Client: My target is a bacterial CBS domain-containing protein: MTIRNWGPVRDCMRTDVTEVDGRLDVLTALKTMKKVGATSLIVKRRDENDEYGMVLFSDIAKEVIAKNRAPERVNVYEIMSKPILTVRPDMEIRYCARLFENFGISHAPVVEDDKIIGMVSYYLLVLHGLPDLD

My starting nanobody is: QVQLVESGGGLVQPGGRLRLSCAASGFILSIQYMQWYRQSPGTERELVAAIFVAGGITDYGDSVKGRFTISRDNAKTTVYLEMNSLKPEDTATYYCSAQTSRRDYWGRGTQVTVSS

Computed backbone of the complex, before any changes:
């Protein structure tokens, strides 16, 4: 079977993006992620000249669990990725997947007109982007 | 702010070659990757080539792979598209784009016409 018409990131992205303050502790951030079923959080800019950040489960595993730190004593800004690589909503998922591999990332915010409109991940590319899974 | 200016388009015969340039200015250190897209009237825009600032990794659209080459200058301010073995179906407006953490930036485009 040949798949000739791969859809855009817009068709598989998650639009309920959660943003948190960088001073939030990791334990509270984890509770938020669990509650909303999120695998990532966007970290708010401190002002209009700042950049967004992002925190993944893998960041928490690497920077908190692996280092034997207390999650309630670590702030999100200490472990976040910043700046973050972003993608366009009309990018075909093939190229999004290649971008992820080339940069060694698994998640990216979807940005349109200077606004974060969603979030995409390997999970979403595969489970929501491939045809005929539902 | 990032500004992009494309140049180098024109009329060329089938089998010919052209070199497109995209000059970037402004906050160029914020650029994570740059791309060339093309669009013919009545069609959707398609990826032609991409180059990643870190490591110089490249990717190409399937229809141009092996014929086109994307590269950057040493100062990282200009991106090139070397187009070889041009075909009539390569006729399009070619656009340069730059992606940052916040948004994409686009040039105005340069026309490439391949005809005998």

How does it sit?

Consultant: All structures and outcomes here are predictions from scoring modelled interfaces, not measurements. Numbering runs sequentially along each chain, not by an antibody scheme.

The binder's Y33 and F52 cover a hydrophobic patch formed by the target's L85, L99 and F103. CDR3 hydrogen-bonds to target T86 and reaches an acidic loop around E51, while framework residues meet target R88 and Y95.

Client: Take binder Q to W at position 35, I to S at 57 and D to Q at 59.

Consultant: Q35 grazes target M91, I57 rests on N102, and D59 forms a salt bridge with R98. By the model, this mutant is less likely to bind. It has no reliable pose. Lost charge pairing, lost packing or added bulk could each be responsible.

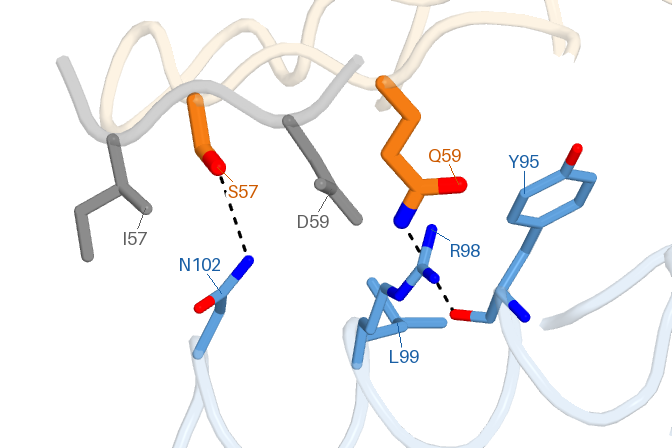
D to Q at 59 and I to S at 57 near target R98 and N102, with old side chains gray, new ones orange and target residues blue. These views use one predicted model apiece and draw its polar contacts as dashes; the text follows the consensus of the predictions, so the two can differ.

Client: What about A to S at 54 and D to T at 104?

Consultant: A54 has no steady partner, and D104 pairs with target R88. The model finds this mutant more likely to bind, so it becomes the incumbent, the design to beat. T104 lies against R88 without the salt bridge, which appears dispensable. Binder Y37 gains packing on R88, R103 reaches target D113, and Q32 bonds to the target's T86 backbone. Neither mutation can take sole credit.

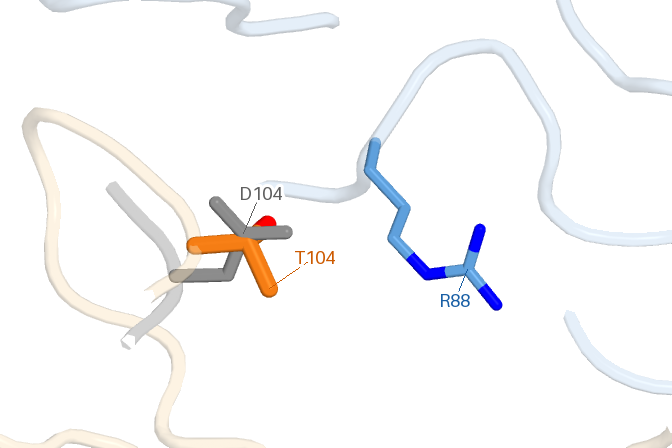
D to T at 104 beside target R88.

Client: Y to F at 33 and F to W at 52?

Consultant: Y33 touches target L99 and hydrogen-bonds to the T86 backbone; F52 contacts target F103. Predicted binding becomes far less likely, with no dependable pose. Phenylalanine lacks tyrosine's hydroxyl, and tryptophan may crowd the patch.

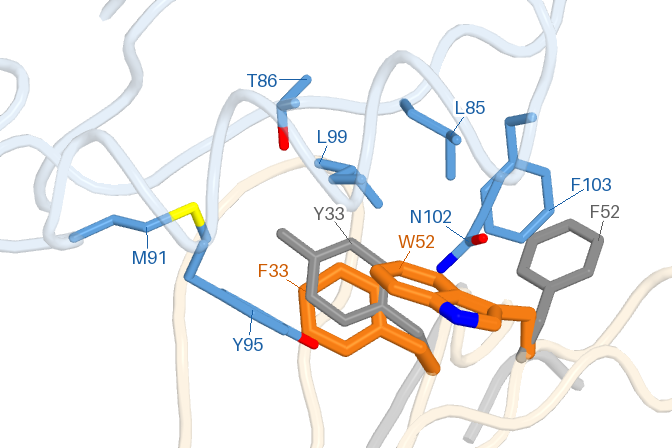
Y to F at 33 and F to W at 52 near target T86, L99 and F103.

Client: I to F at 57 and T to V at 104?

Consultant: I57 leans on target N102, and T104 on R88. The model rates this one less likely to bind and cannot place it confidently. The ring may fit poorly, or R88 may prefer a polar neighbour.

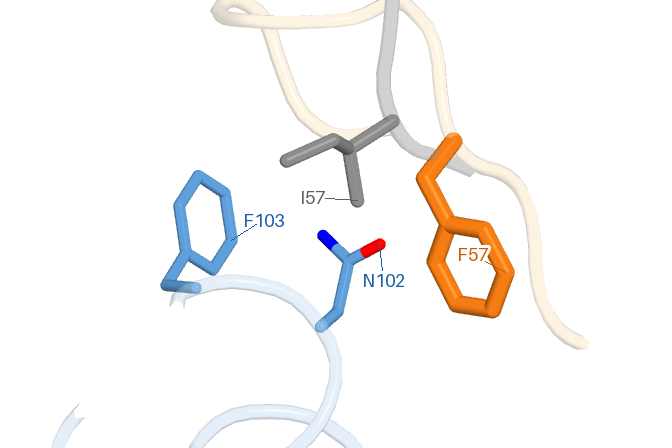
I to F at 57 near target N102 and F103.

Client: T to S at 100 and R to Q at 102?

Consultant: T100's backbone bonds to target T86. Binder R102 bonds to the target's E48 and D50 backbones and pairs with D114, but sits near the positive R45. This mutant is far less likely to bind, by the model. No clear pose emerges; perhaps glutamine gives up arginine's bonds without adequate replacement, or serine loosens the loop.

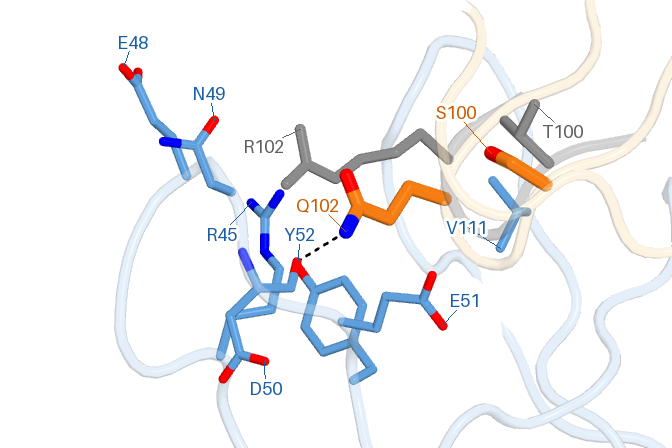
R to Q at 102 and T to S at 100 near target R45, E48 and D50.

Client: I to T at 28 and R to T at 102?

Consultant: I28 has no regular contact, and R102 still lies between the target's acidic residues and its R45. The model makes this mutant far more likely to bind, and it becomes the incumbent. T102 keeps a backbone bond to target D114 and makes another hydrogen bond to it, plausibly holding the loop without repelling R45. T28 only brushes target N49, but neighbouring L29 now packs there, so either mutation may contribute. Binder Y37 gains target Y95, while D62 loses its salt bridge to R94.

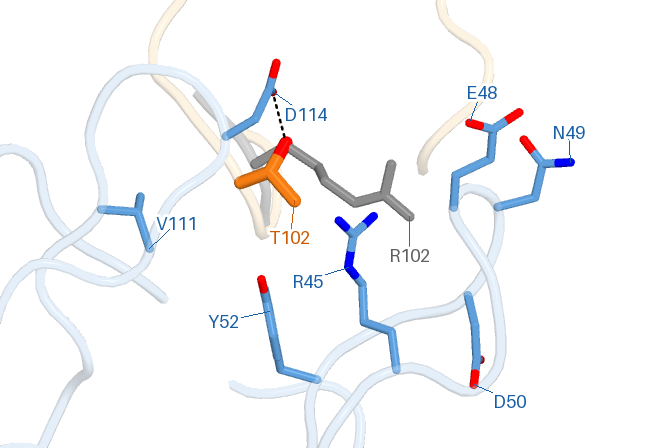
R to T at 102 near target R45 and D114.

Client: F to L at 52, T to V at 100 and S to T at 101?

Consultant: F52 covers target L99, N102 and F103, T100 bonds to T86, and S101 to E51. Binding is far less likely in the model, and the pose is uncertain. These conservative changes may disturb the patch or the shape of CDR3.

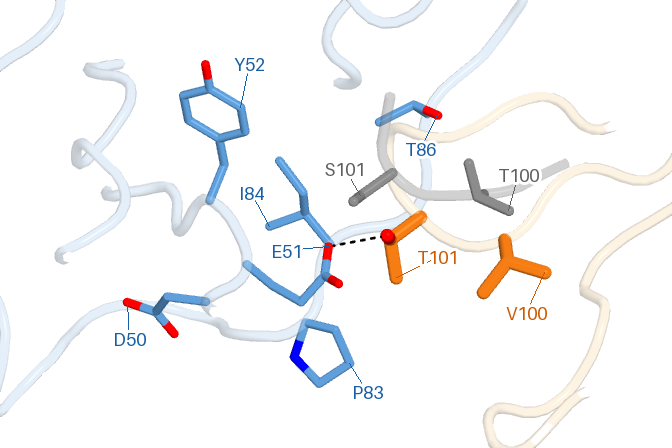
S to T at 101 and T to V at 100 near target E51 and T86.

Client: Q to H at 35, S to R at 54 and S to A at 101?

Consultant: Q35 skims target M91, S54 sits against F103, and S101 bonds to E51. This mutant is predicted to be far less likely to bind. With no trustworthy pose the cause is unclear, though arginine may be too large beside F103.

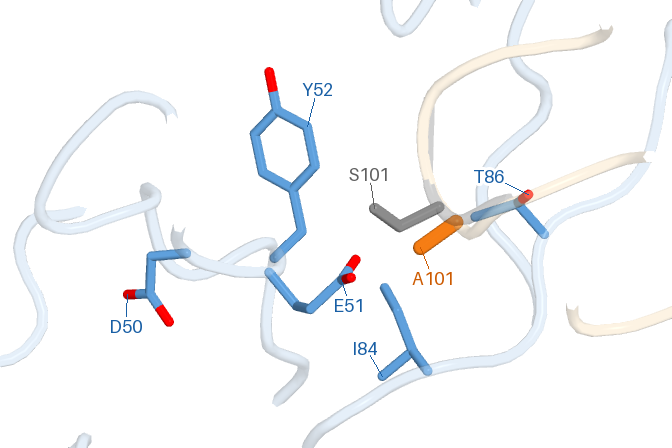
S to A at 101 near target E51 and Y52.

Client: T to V at 28 and S to N at 54?

Consultant: T28 lightly touches target N49, and S54 meets F103. The model judges it far less likely to bind and finds no settled pose. Crowding at 54 could again be the reason, though valine may contribute.

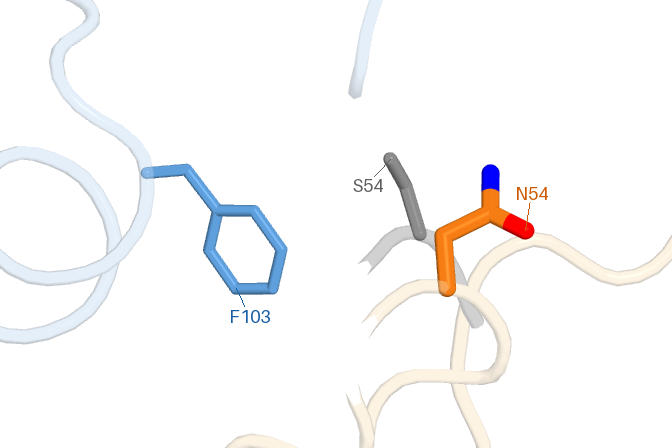
S to N at 54 beside target F103.

Client: Y to M at 33 and S to G at 54?

Consultant: Y33 spans target L85 and L99 and bonds to T86; S54 rests on F103. By the model, binding is far less likely, without a credible pose. Methionine supplies neither ring nor hydroxyl, and glycine may leave CDR2 too flexible.

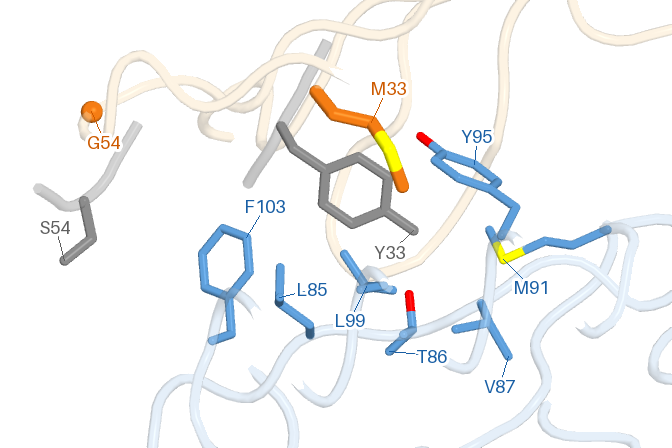
Y to M at 33 and S to G at 54 near target L85, T86, L99 and F103.

Client: S to R at 30, S to A at 54 and S to A at 101?

Consultant: S30 grazes target E51, S101 hydrogen-bonds to it, and S54 contacts F103. This mutant is more likely to bind, by the model, and takes over as incumbent. R30 forms a salt bridge with E51, A101 packs against it, and binder Q32 adds a hydrogen bond, so better engagement of that glutamate may explain the gain. A54 only brushes F103. Binder E44 gains a bond to target N5, while D62 loses one to R98. Evidently alanine at 101 is tolerated here, despite its earlier showing with other mutations.

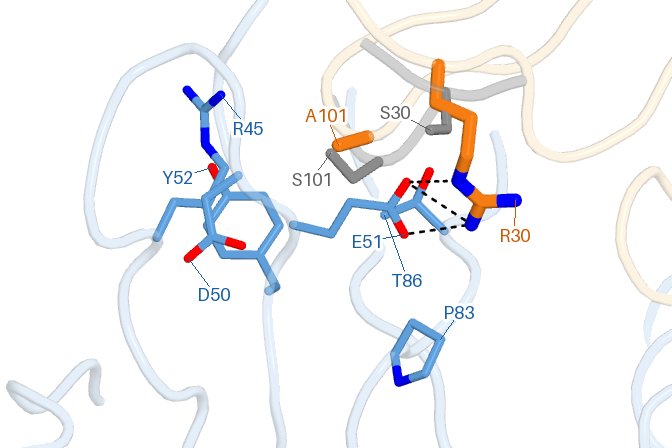
S to A at 101 and S to R at 30 near target E51.

Client: F to I at 52 and A to P at 101?

Consultant: F52 lies on target L85, L99 and N102, and A101 on E51. The model considers this mutant about as likely to bind, and the incumbent stays. I52 covers target L99, N102 and F103, suggesting that a ring is not essential. P101 keeps the E51 packing and gains a backbone bond to T86, while binder Q32 loses its bond to E51.

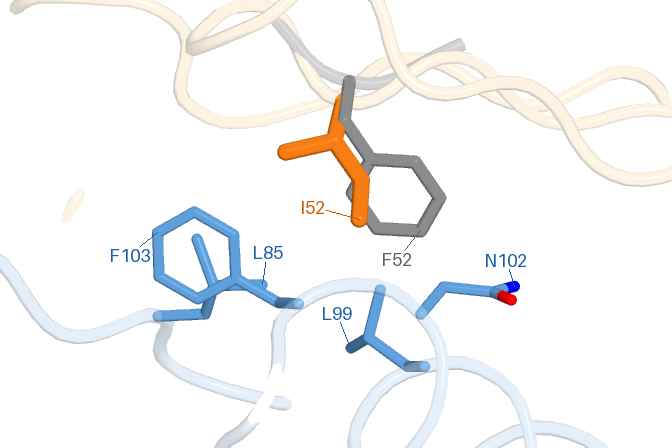
F to I at 52 near target L85, L99, N102 and F103.

Client: A to S at 101 and R to G at 103?

Consultant: A101 touches target E51; R103 lies along D113 and pairs with D114. Predicted binding is less likely. S101 bonds to E51 and packs on target Y52, but G103 merely skims V111, and binder T102 loses a hydrogen bond to D114. A weaker hold on D114 is the probable cost.

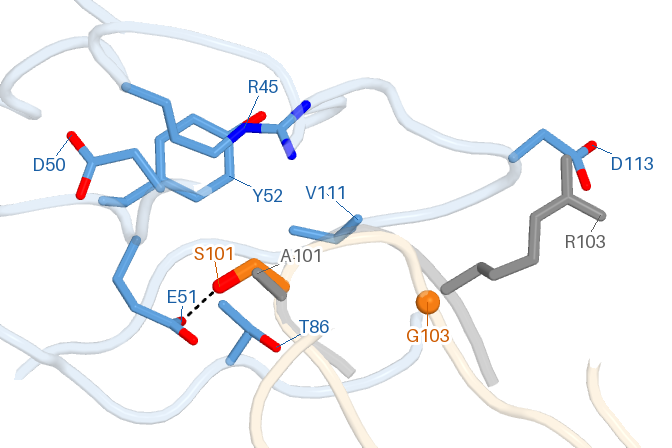
A to S at 101 and R to G at 103 near target E51, Y52 and D113.

Client: Y to I at 33 and Q to L at 99?

Consultant: Both original residues hydrogen-bond to target T86, and Y33 also covers L85 and L99. The model finds the mutant far less likely to bind, with no convincing pose. Neither new side chain can hydrogen-bond, which may leave T86 unsatisfied.

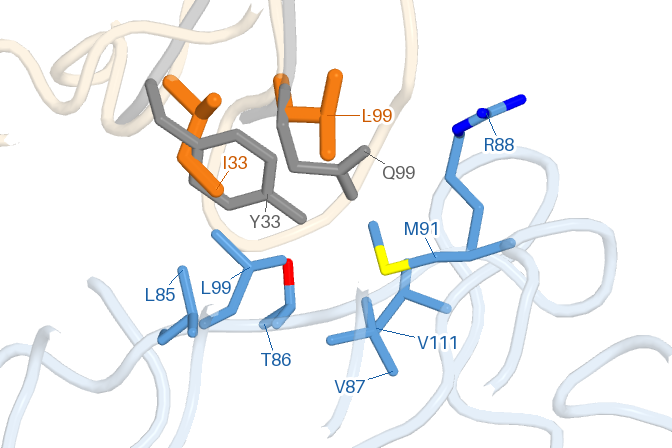
Y to I at 33 and Q to L at 99 near target L85, T86 and L99.

Client: I to S at 57 and T to Q at 100?

Consultant: I57 contacts target N102, and T100's backbone holds T86. This one is far less likely to bind, by the model. Its placement is uncertain, but serine offers less packing surface, and threonine may help shape CDR3.

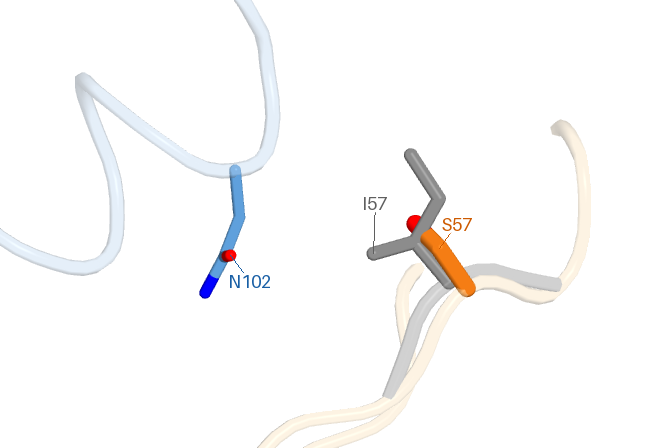
I to S at 57 beside target N102, with the mutant laid onto the incumbent's pose.

Client: T to R at 102 and R to K at 103?

Consultant: T102 hydrogen-bonds to target D114, and R103 contacts D113 and pairs with D114. Binding becomes far less likely in the model. R102 takes over the salt bridge but again approaches the target's positive R45, while K103 only grazes V111 and D113. Binder L29 loses target N49, and Q32 and A101 lose E51, suggesting a shift away from the acidic loop.

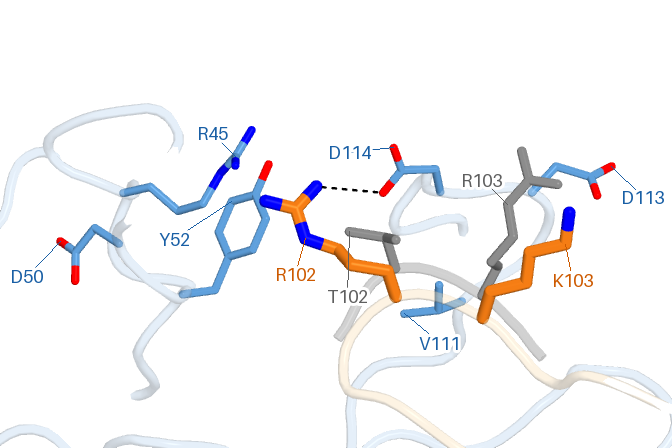
T to R at 102 and R to K at 103 near target R45, D113 and D114.

Client: R to E at 30 and T to L at 102?

Consultant: R30 pairs with target E51, and T102 bonds to D114. The model rates this mutant far less likely to bind and gives no firm pose. Glutamate probably repels E51, and leucine's side chain cannot hydrogen-bond to D114.

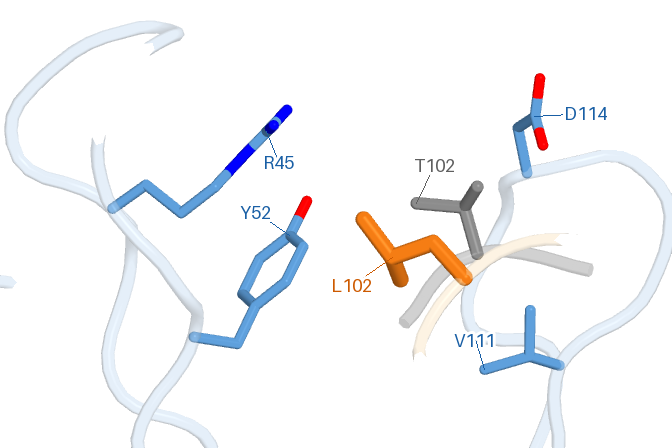
T to L at 102 near target R45 and D114.

Client: Which design is best overall?

Consultant: The incumbent, which has a confidently modelled interface and is predicted to be far more likely to bind than the start: QVQLVESGGGLVQPGGRLRLSCAASGFTLRIQYMQWYRQSPGTERELVAAIFVAGGITDYGDSVKGRFTISRDNAKTTVYLEMNSLKPEDTATYYCSAQTATRTYWGRGTQVTVSS

It carries T28, R30, A101, T102 and T104, with position 54 back to alanine.

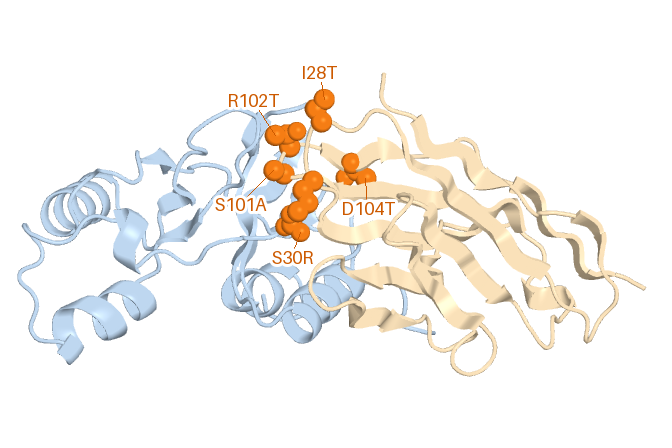
The final complex, target pale blue and binder pale orange, with side chains that differ from the start as orange spheres.

Client: What does this target want from a binder?

Consultant: Mutations always came in combination, so single-position preferences are inferences. At the centre, the predictions favor binder Y33, whose ring covers target L85 and L99 while it bonds to T86, supported by Q32, Q99 and T100. They favor phenylalanine or isoleucine at binder 52, isoleucine at 57, and alanine or serine at 54.

At the acidic edge, they favor binder R30 and a compact residue at 101 for target E51, then T102 and R103 for D114. Binder Q35, Y37, T104 and W106 surround target R88, and D59 pairs with R98.

The predictions argue against bulk or glycine at binder 54, an acid at 30, arginine at 102 near target R45, and removing the hydrogen-bonding groups around target T86.